# Mutating a nanobody against CSON005956

The target is the CSON005956 protein from Diptera, or possibly one domain of it.

Target sequence: MTLARNVTALSGKSAYLSCRVINLGNKTVSFVRHRDLHILTVGTYTYTSDQRFTATYHRDINEWTLQIKWAQKRDAGAYECQISTQPVKSFSIDLNIVGKLHIKQKKISSSNFYLVEY

Starting nanobody, numbered sequentially: QVQLVETGGGSVQAGDSLTLSCAASERISSFIGMGWYRQVPGKEREPVAALMIETDKTNYADSVEGRFTISRDNAKNTMYLRMSSLKPEDTAVYYCAALKSTGGGLPYLYWGQGTQVTVSS

The two are predicted to dock like this:
């Protein structure tokens, strides 16, 4: 089962997109950007020429994480982590990028803060 | 090798609708995603629409959102781009593309030959 996830990151900071992958032996995990079907990473190898993208594997929790350094508004949108099964299994992640200038009357009920520009 | 053949291009007037088709040499269910790109002479090829096969999630360029619809028909092994409210700015060669995992797990993007769409005022 795959649930779409939403991740919010501040403009200019790193965004972290993660998917948990149950061990399927020698299968490969890739990250793909939906809007242009651009291949970002294959395993831990950064396939895209954009060096802001790095994928790491966290073995103790079976989790693959894509880092997008200095995330910008243009990076917002849907991404997918894909497992090289036949047929391919995938997990969709929606990335939202918010400004870091202002929070006005934002209720902060946990440790999360969002700055809203006036 | 995956072969993709676009059809349905042509000349229309602003405000008209047109549907492009992309027939694939393999079952669409074997692809990670499919999409449409377009290219105006002298400019780089740009993404127009994409469809992720397992999830049916779609993505559209801002310039076509609300006017274009990507879809597929697995039985006909064909992807479509329904273009409505066409503008002269939509004039371009339209390419379909398919993303597939190869042996060893490396994804690869296959391209069609392109079909011309011309929108007159």
């Amino acid at each position: 089962m795959t649930l779409a996830r939403n991740v919010t990151a501040l403009s200019g900071k790193s965004a972290y997109l993660s998917c948990r992958v149950i061990n399927l032996g020698n299968k490969t995990v890739s990250f793909v950007r939906h809007r242009d079907l651009h291949i970002l990473t294959v395993g831990t190898y950064t396939y895209t020429s954009d060096q802001r993208f790095t994928a790491t594997y966290h073995r103790d929790i079976n989790e693959w994480t894509l880092q997008i350094k200095w995330a910008q508004k243009r990076d917002a949108g849907a991404y997918e982590c894909q497992i090289s099964t036949q047929p391919v299994k995938s997990f969709s992640i929606d990335l939202n990028i918010v400004g870091k200038l202002h929070i006005k009357q934002k209720k902060i009920s946990s440790s999360n803060f969002y700055l809203v520009e006036y | 090798q995956v072969q993709l053949v676009e059809t349905g291009g042509g000349s229309v007037q602003a405000g008209d609708s047109l549907t492009l088709s992309c027939a694939a040499s393999e079952r669409i269910s074997s692809f990670i995603g499919m999409g449409w790109y377009r290219q105006v002479p002298g400019k780089e090829r740009e993404p127009v629409a994409a469809l992720m096969i397992e999830t049916d999630k779609t993505n559209y360029a801002d310039s076509v959102e609300g006017r274009f619809t990507i879809s597929r028909d697995n039985a006909k092994n064909t992807m479509y781009l329904r273009m409505s409210s066409l503008k002269p700015e939509d004039t371009a060669v339209y390419y379909c593309a398919a993303l597939k995992s190869t042996g060893g797990g490396l994804p690869y993007l296959y391209w069609g030959q392109g079909t011309q769409v011309t929108v007159s005022s």

All structures and binding effects here are computed, not measured.

## Isoleucine 32 to valine

Q: What does shortening this CDR1 side chain do?

A: The variant is predicted to bind worse. Ile32 packs against target Gln82 and Val88. Valine, one carbon smaller, may fit them less well, but no reliable pose emerges to confirm this.

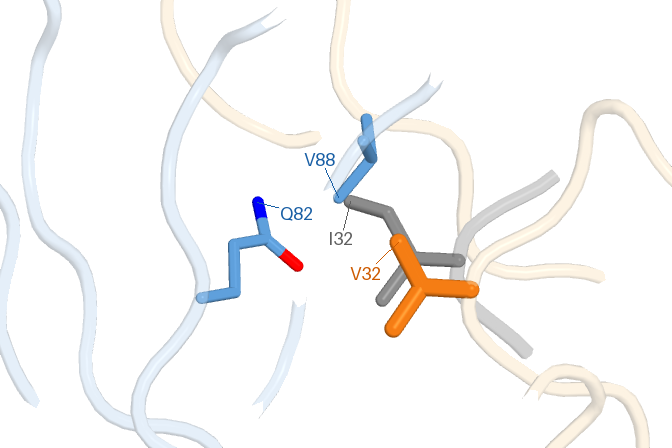
Isoleucine 32 to valine near target Gln82 and Val88, with the old side chain gray, the new orange and target residues blue. Here and below, any dashes link polar atoms that lie close in one sampled model; the discussion ignores those that don't recur across predictions.

## Glutamate 54 to arginine

Q: How does a charge reversal in CDR2 fare?

A: Predicted affinity is about the same, so Glu54 stays. Glutamate touches target Lys89 and hydrogen-bonds to Ser90, whereas arginine bonds to the target's Val88 backbone. The position seems to tolerate either charge.

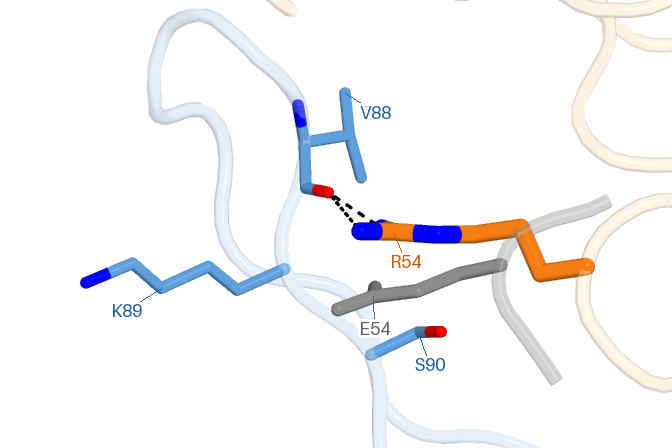
Glutamate 54 to arginine, with target Val88, Lys89 and Ser90.

## Alanine 50 to asparagine

Q: What happens with an amide at this CDR2 position?

A: The modelled interface deteriorates sharply. Ala50 rests against target Leu37, where a larger, polar group may fit poorly. The variant has no dependable pose.

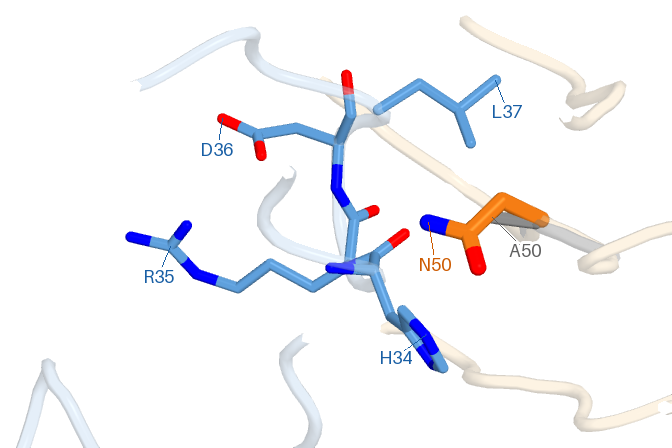
Alanine 50 to asparagine, overlaid on the parent's pose near target His34 and Leu37.

## Glutamate 54 to aspartate, proline 107 to valine, leucine 109 to glycine

Q: How do one CDR2 and two CDR3 mutations combine?

A: They are predicted to diminish binding greatly. In the parent, Glu54 bonds to target Ser90, Pro107 contacts target Ile39 and Val42, and Leu109 contacts target Leu37. Lost hydrophobic packing is plausible, but the pose is uncertain and no mutation is isolated.

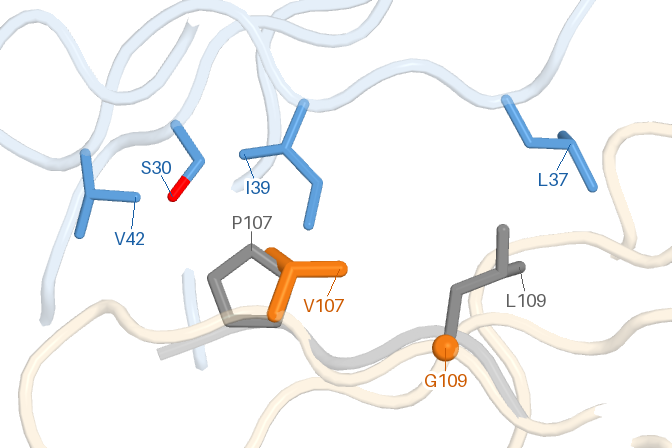
Proline 107 to valine and leucine 109 to glycine, overlaid on the parent's pose near target Leu37, Ile39 and Val42.

## Glutamate 54 to glutamine, leucine 109 to lysine

Q: What follows from removing a negative charge in CDR2 and adding a positive one in CDR3?

A: Predicted affinity is much higher, and this becomes the parent sequence. Gln54 trades glutamate's hydrogen bonds for packing against target Val88 and Ser90. Lys109 keeps leucine's contact with target Leu37 and adds hydrogen bonds to the Asp36 and Leu37 backbone. Lysine's long stem and polar tip suit that double role, though the pair shares the credit.

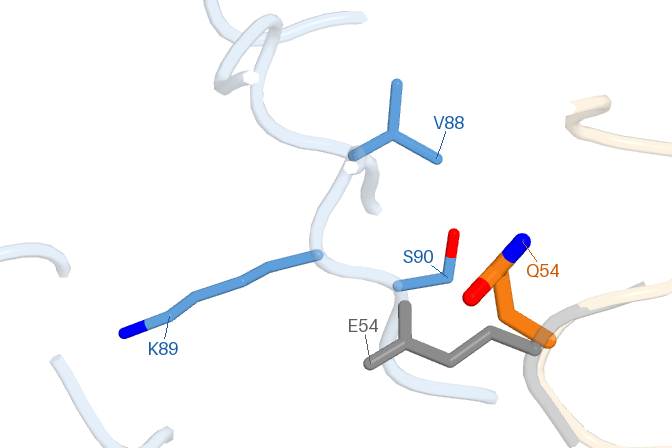
Glutamate 54 to glutamine, with target Val88, Lys89 and Ser90.

## Isoleucine 32 to serine

Q: What does a small hydroxyl side chain do in CDR1?

A: The modelled interface improves, and Ser32 is carried forward. Serine still touches target Val88 but hydrogen-bonds to Gln82, which isoleucine only packs against. CDR2 also shifts its contacts around target His34. Since valine fared worse, polarity probably matters more than smallness.

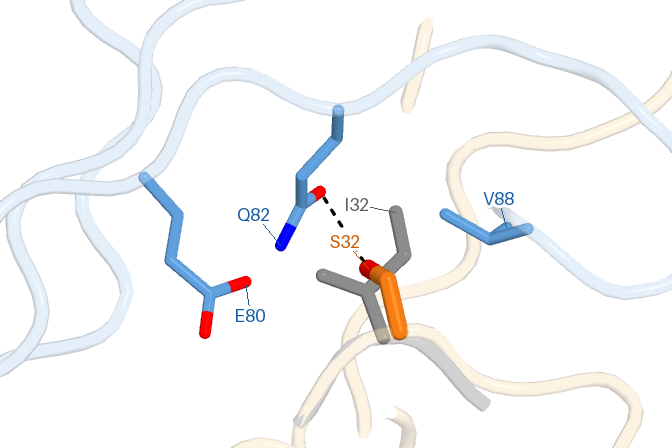
Isoleucine 32 to serine, with target Glu80, Gln82 and Val88.

## Serine 30 to aspartate, glycine 33 to histidine, leucine 106 to phenylalanine

Q: How do two CDR1 mutations fare alongside a CDR3 aromatic?

A: The variant is predicted to bind far worse. Position 30 makes no stable contact either way, and position 106 moves from target Tyr47 to Val42. Gly33 only grazes target Leu37, while histidine presses against it and bonds to Glu80. Nanobody Ala50 and Met52 lose Leu37, and Thr55 loses Glu80, suggesting that histidine displaces them.

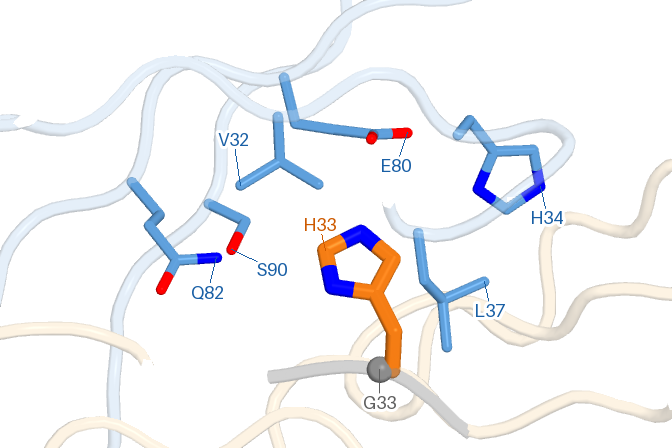
Glycine 33 to histidine, with target Leu37, Glu80 and Gln82.

## Serine 101 to threonine, glycine 103 to serine, leucine 106 to phenylalanine

Q: What comes of enlarging three CDR3 residues?

A: This is predicted to boost binding, and all three join the parent sequence. Thr101 gives up serine's bond to target Gln82, packs against Ser84 and Val88, and bonds to Gln86 through backbone. Position 103 remains peripheral. Phe106 spans target Val42 and Tyr47, where leucine reached only Tyr47. Broader packing may explain the joint gain.

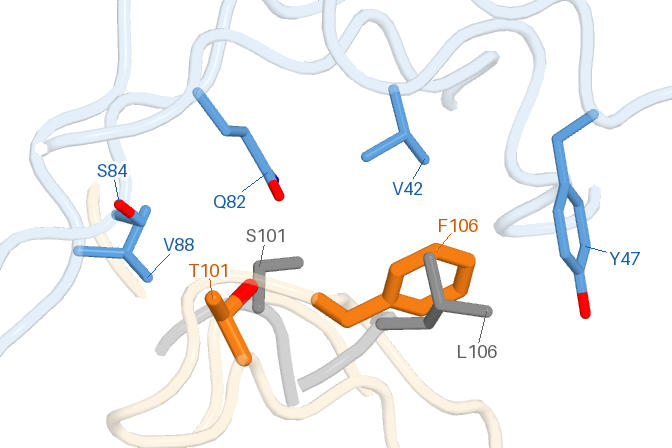
Serine 101 to threonine and leucine 106 to phenylalanine, with target Val42, Tyr47, Ser84 and Val88.

## Glycine 33 to asparagine, alanine 50 to glycine

Q: What if CDR1 gains a side chain while CDR2 loses one?

A: Predicted affinity is much lower. Asn33 contacts target Leu37 and bonds to Glu80 and Gln82, but Gly50 largely gives up alanine's packing on target His34 and Leu37. Nanobody Met52 and Thr55 also lose contacts. The new bonds apparently cannot repay the disruption.

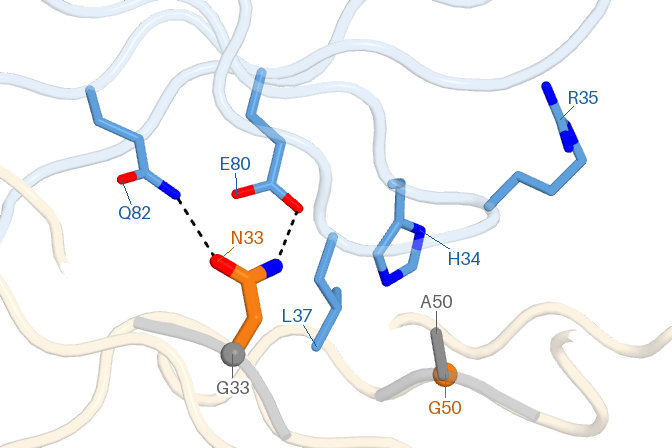
Glycine 33 to asparagine and alanine 50 to glycine, with target His34, Leu37, Glu80 and Gln82.

## Serine 32 to isoleucine, threonine 55 to serine

Q: How does restoring isoleucine in CDR1 combine with trimming CDR2?

A: The modelled interface deteriorates. Ile32 packs against target Gln82 without serine's hydrogen bond, and Ser55 loses threonine's bond to target Glu80 and contact with Ser90. Both losses may contribute.

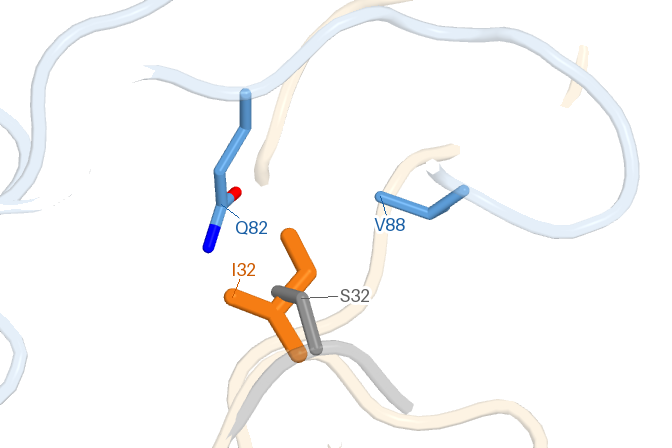
Serine 32 to isoleucine, with target Gln82 and Val88.

## Methionine 52 to asparagine

Q: What does a shorter, polar residue do here in CDR2?

A: Predicted binding hardly changes, and Met52 stays. Methionine packs against target His34, Leu37 and Glu80, while asparagine bonds to Glu80 and Ser90. Nanobody Thr55 loses those same two partners, so the gains and losses may cancel.

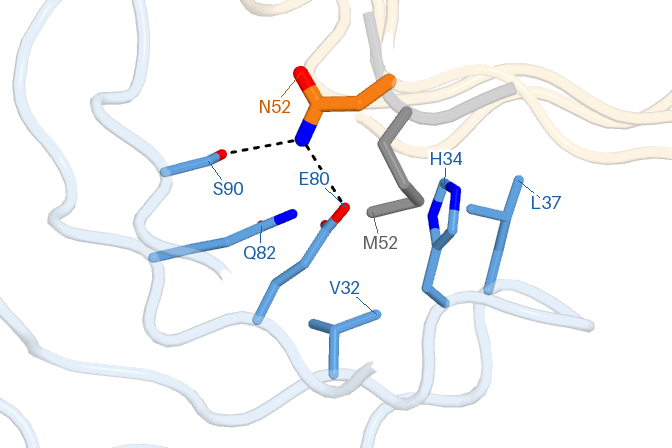
Methionine 52 to asparagine, with target His34, Leu37, Glu80 and Ser90.

## Glycine 33 to isoleucine, methionine 52 to phenylalanine, glycine 105 to valine

Q: What happens with added hydrophobic bulk in all three CDRs?

A: The variant is predicted to bind much worse. Both glycines only skim the target, while Met52 lies against target His34, Leu37 and Glu80. Crowding is possible, but there is no trustworthy pose to check.

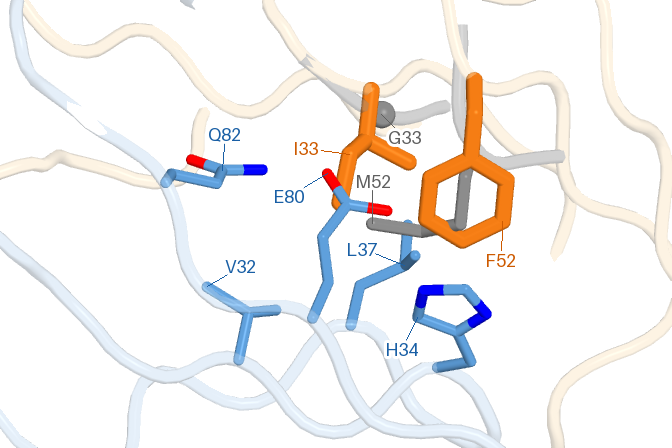
Glycine 33 to isoleucine and methionine 52 to phenylalanine, with target His34, Leu37 and Glu80.

## Phenylalanine 106 to tryptophan

Q: How does a larger CDR3 ring fare?

A: Predicted affinity holds level, so Phe106 remains. Tryptophan keeps the contacts with target Val42 and Tyr47 and adds Tyr45. This patch seems to have room for the ring without rewarding it.

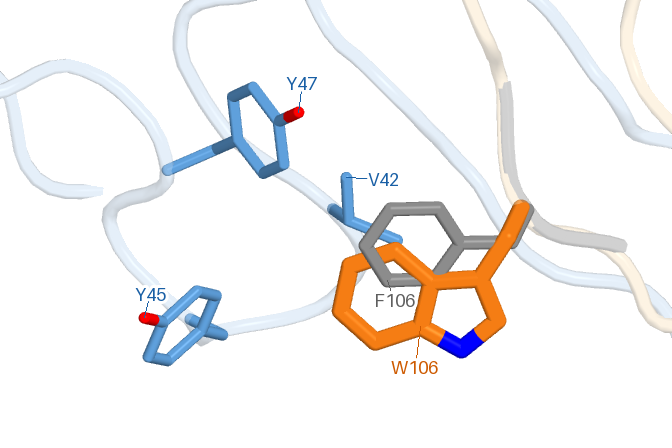
Phenylalanine 106 to tryptophan, with target Val42, Tyr45 and Tyr47.

## Leucine 51 to tyrosine, threonine 102 to leucine, phenylalanine 106 to leucine

Q: What do a CDR2 tyrosine and two CDR3 leucines do?

A: The modelled interface scarcely changes in quality, and the parent sequence stands. Position 51 only brushes target His34 either way. Leu102 loses the backbone bond to target Gln86, and Leu106 loses most of the packing on target Val42 and Tyr47. The contacts do not explain why this costs so little.

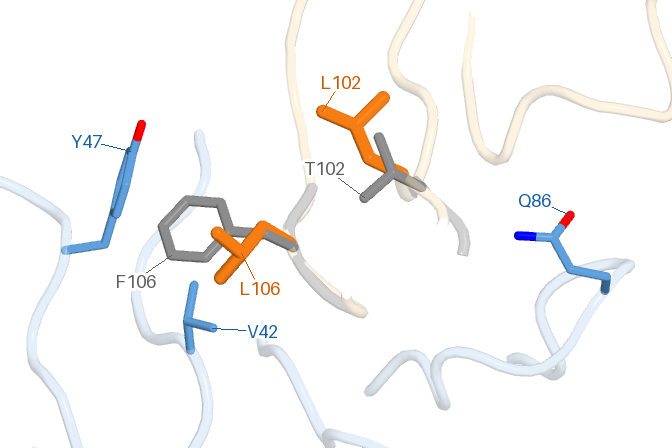
Threonine 102 to leucine and phenylalanine 106 to leucine, with target Val42, Tyr47 and Gln86.

## Glycine 33 to tryptophan, proline 107 to aspartate, lysine 109 to isoleucine

Q: How does a CDR1 ring combine with a more acidic CDR3?

A: The combination is predicted to diminish binding severely. Aspartate brings charge to where Pro107 meets hydrophobic target Ile39 and Val42, isoleucine cannot make lysine's side-chain hydrogen bonds, and tryptophan may crowd target Leu37. With no reliable pose, these remain inferences.

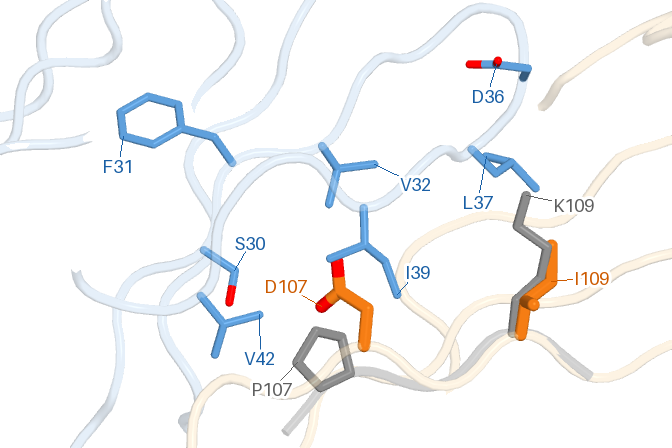
Proline 107 to aspartate and lysine 109 to isoleucine, overlaid on the parent's pose near target Asp36, Leu37, Ile39 and Val42.

## Serine 32 to aspartate, lysine 57 to arginine, leucine 99 to threonine

Q: What comes of these polar substitutions, one per CDR?

A: Predicted affinity is far lower. In the parent, Ser32 bonds to target Gln82, Lys57 bonds to target His34 and Ser92, and Leu99 packs against target Val32 and Ile39. Threonine may cover that hydrophobic pair poorly, but the pose is unresolved and any of the three could be responsible.

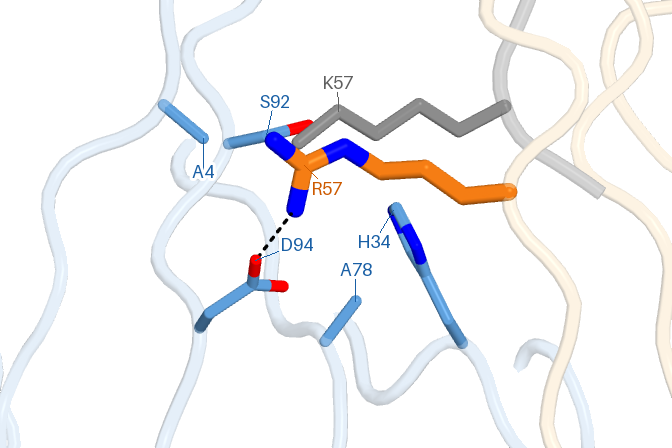
Lysine 57 to arginine, with target His34, Ser92 and Asp94.

## Lysine 109 to histidine

Q: What does an imidazole ring do at this CDR3 position?

A: The variant is predicted to bind about equally well, and Lys109 stays. Histidine keeps the bond to the target's Leu37 backbone, loses the one to Asp36 and packs against Ile39. A hydrogen-bond donor here may matter more than a full charge.

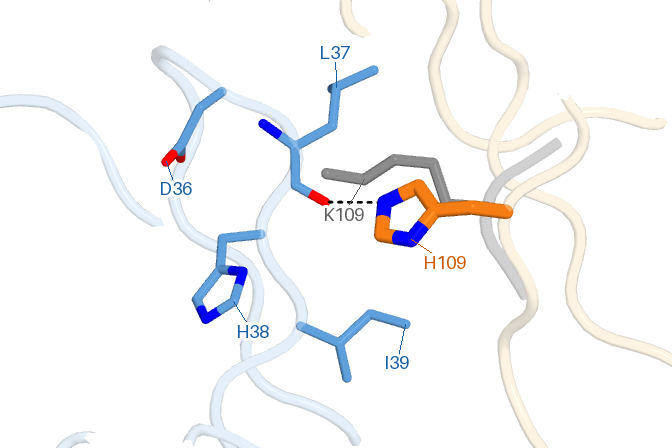
Lysine 109 to histidine, with target Asp36, Leu37 and Ile39.

## What this target wants from a binder

The best design carries Ser32, Gln54, Thr101, Ser103, Phe106 and Lys109. It is predicted to bind far better than the start, with a confidently modelled interface.

Final sequence: QVQLVETGGGSVQAGDSLTLSCAASERISSFSGMGWYRQVPGKEREPVAALMIQTDKTNYADSVEGRFTISRDNAKNTMYLRMSSLKPEDTAVYYCAALKTTSGGFPYKYWGQGTQVTVSS

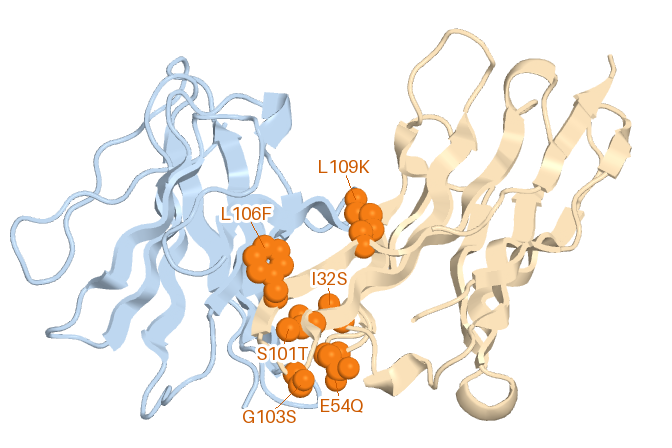
The final complex, with the target pale blue, the nanobody pale orange and side chains that differ from the start as orange spheres.

The predictions favor compact hydrophobic packing bordered by hydrogen bonds. Nanobody Ala50 and Met52 cover target His34 and Leu37, while Leu99 and Pro107 cover target Val32, Ile39 and Val42. Framework Tyr37 and Pro47 meet target Asp36.

Around this core, they favor serine at 32 for target Gln82, threonine at 55 for target Glu80, lysine at 57 for target Ser92, and lysine or histidine at 109 for the target's Leu37 backbone. Thr101 and Phe106 extend the packing, although position 106 tolerates other hydrophobic residues, and positions 52 and 54 also accept some variation.

They disfavor asparagine at 50 and valine at 32. Every variant replacing Gly33, Pro107 or Leu99 is predicted to bind far worse, though always with other mutations present. Above all, the predictions discourage new contacts that come at the cost of the existing packing around target Leu37.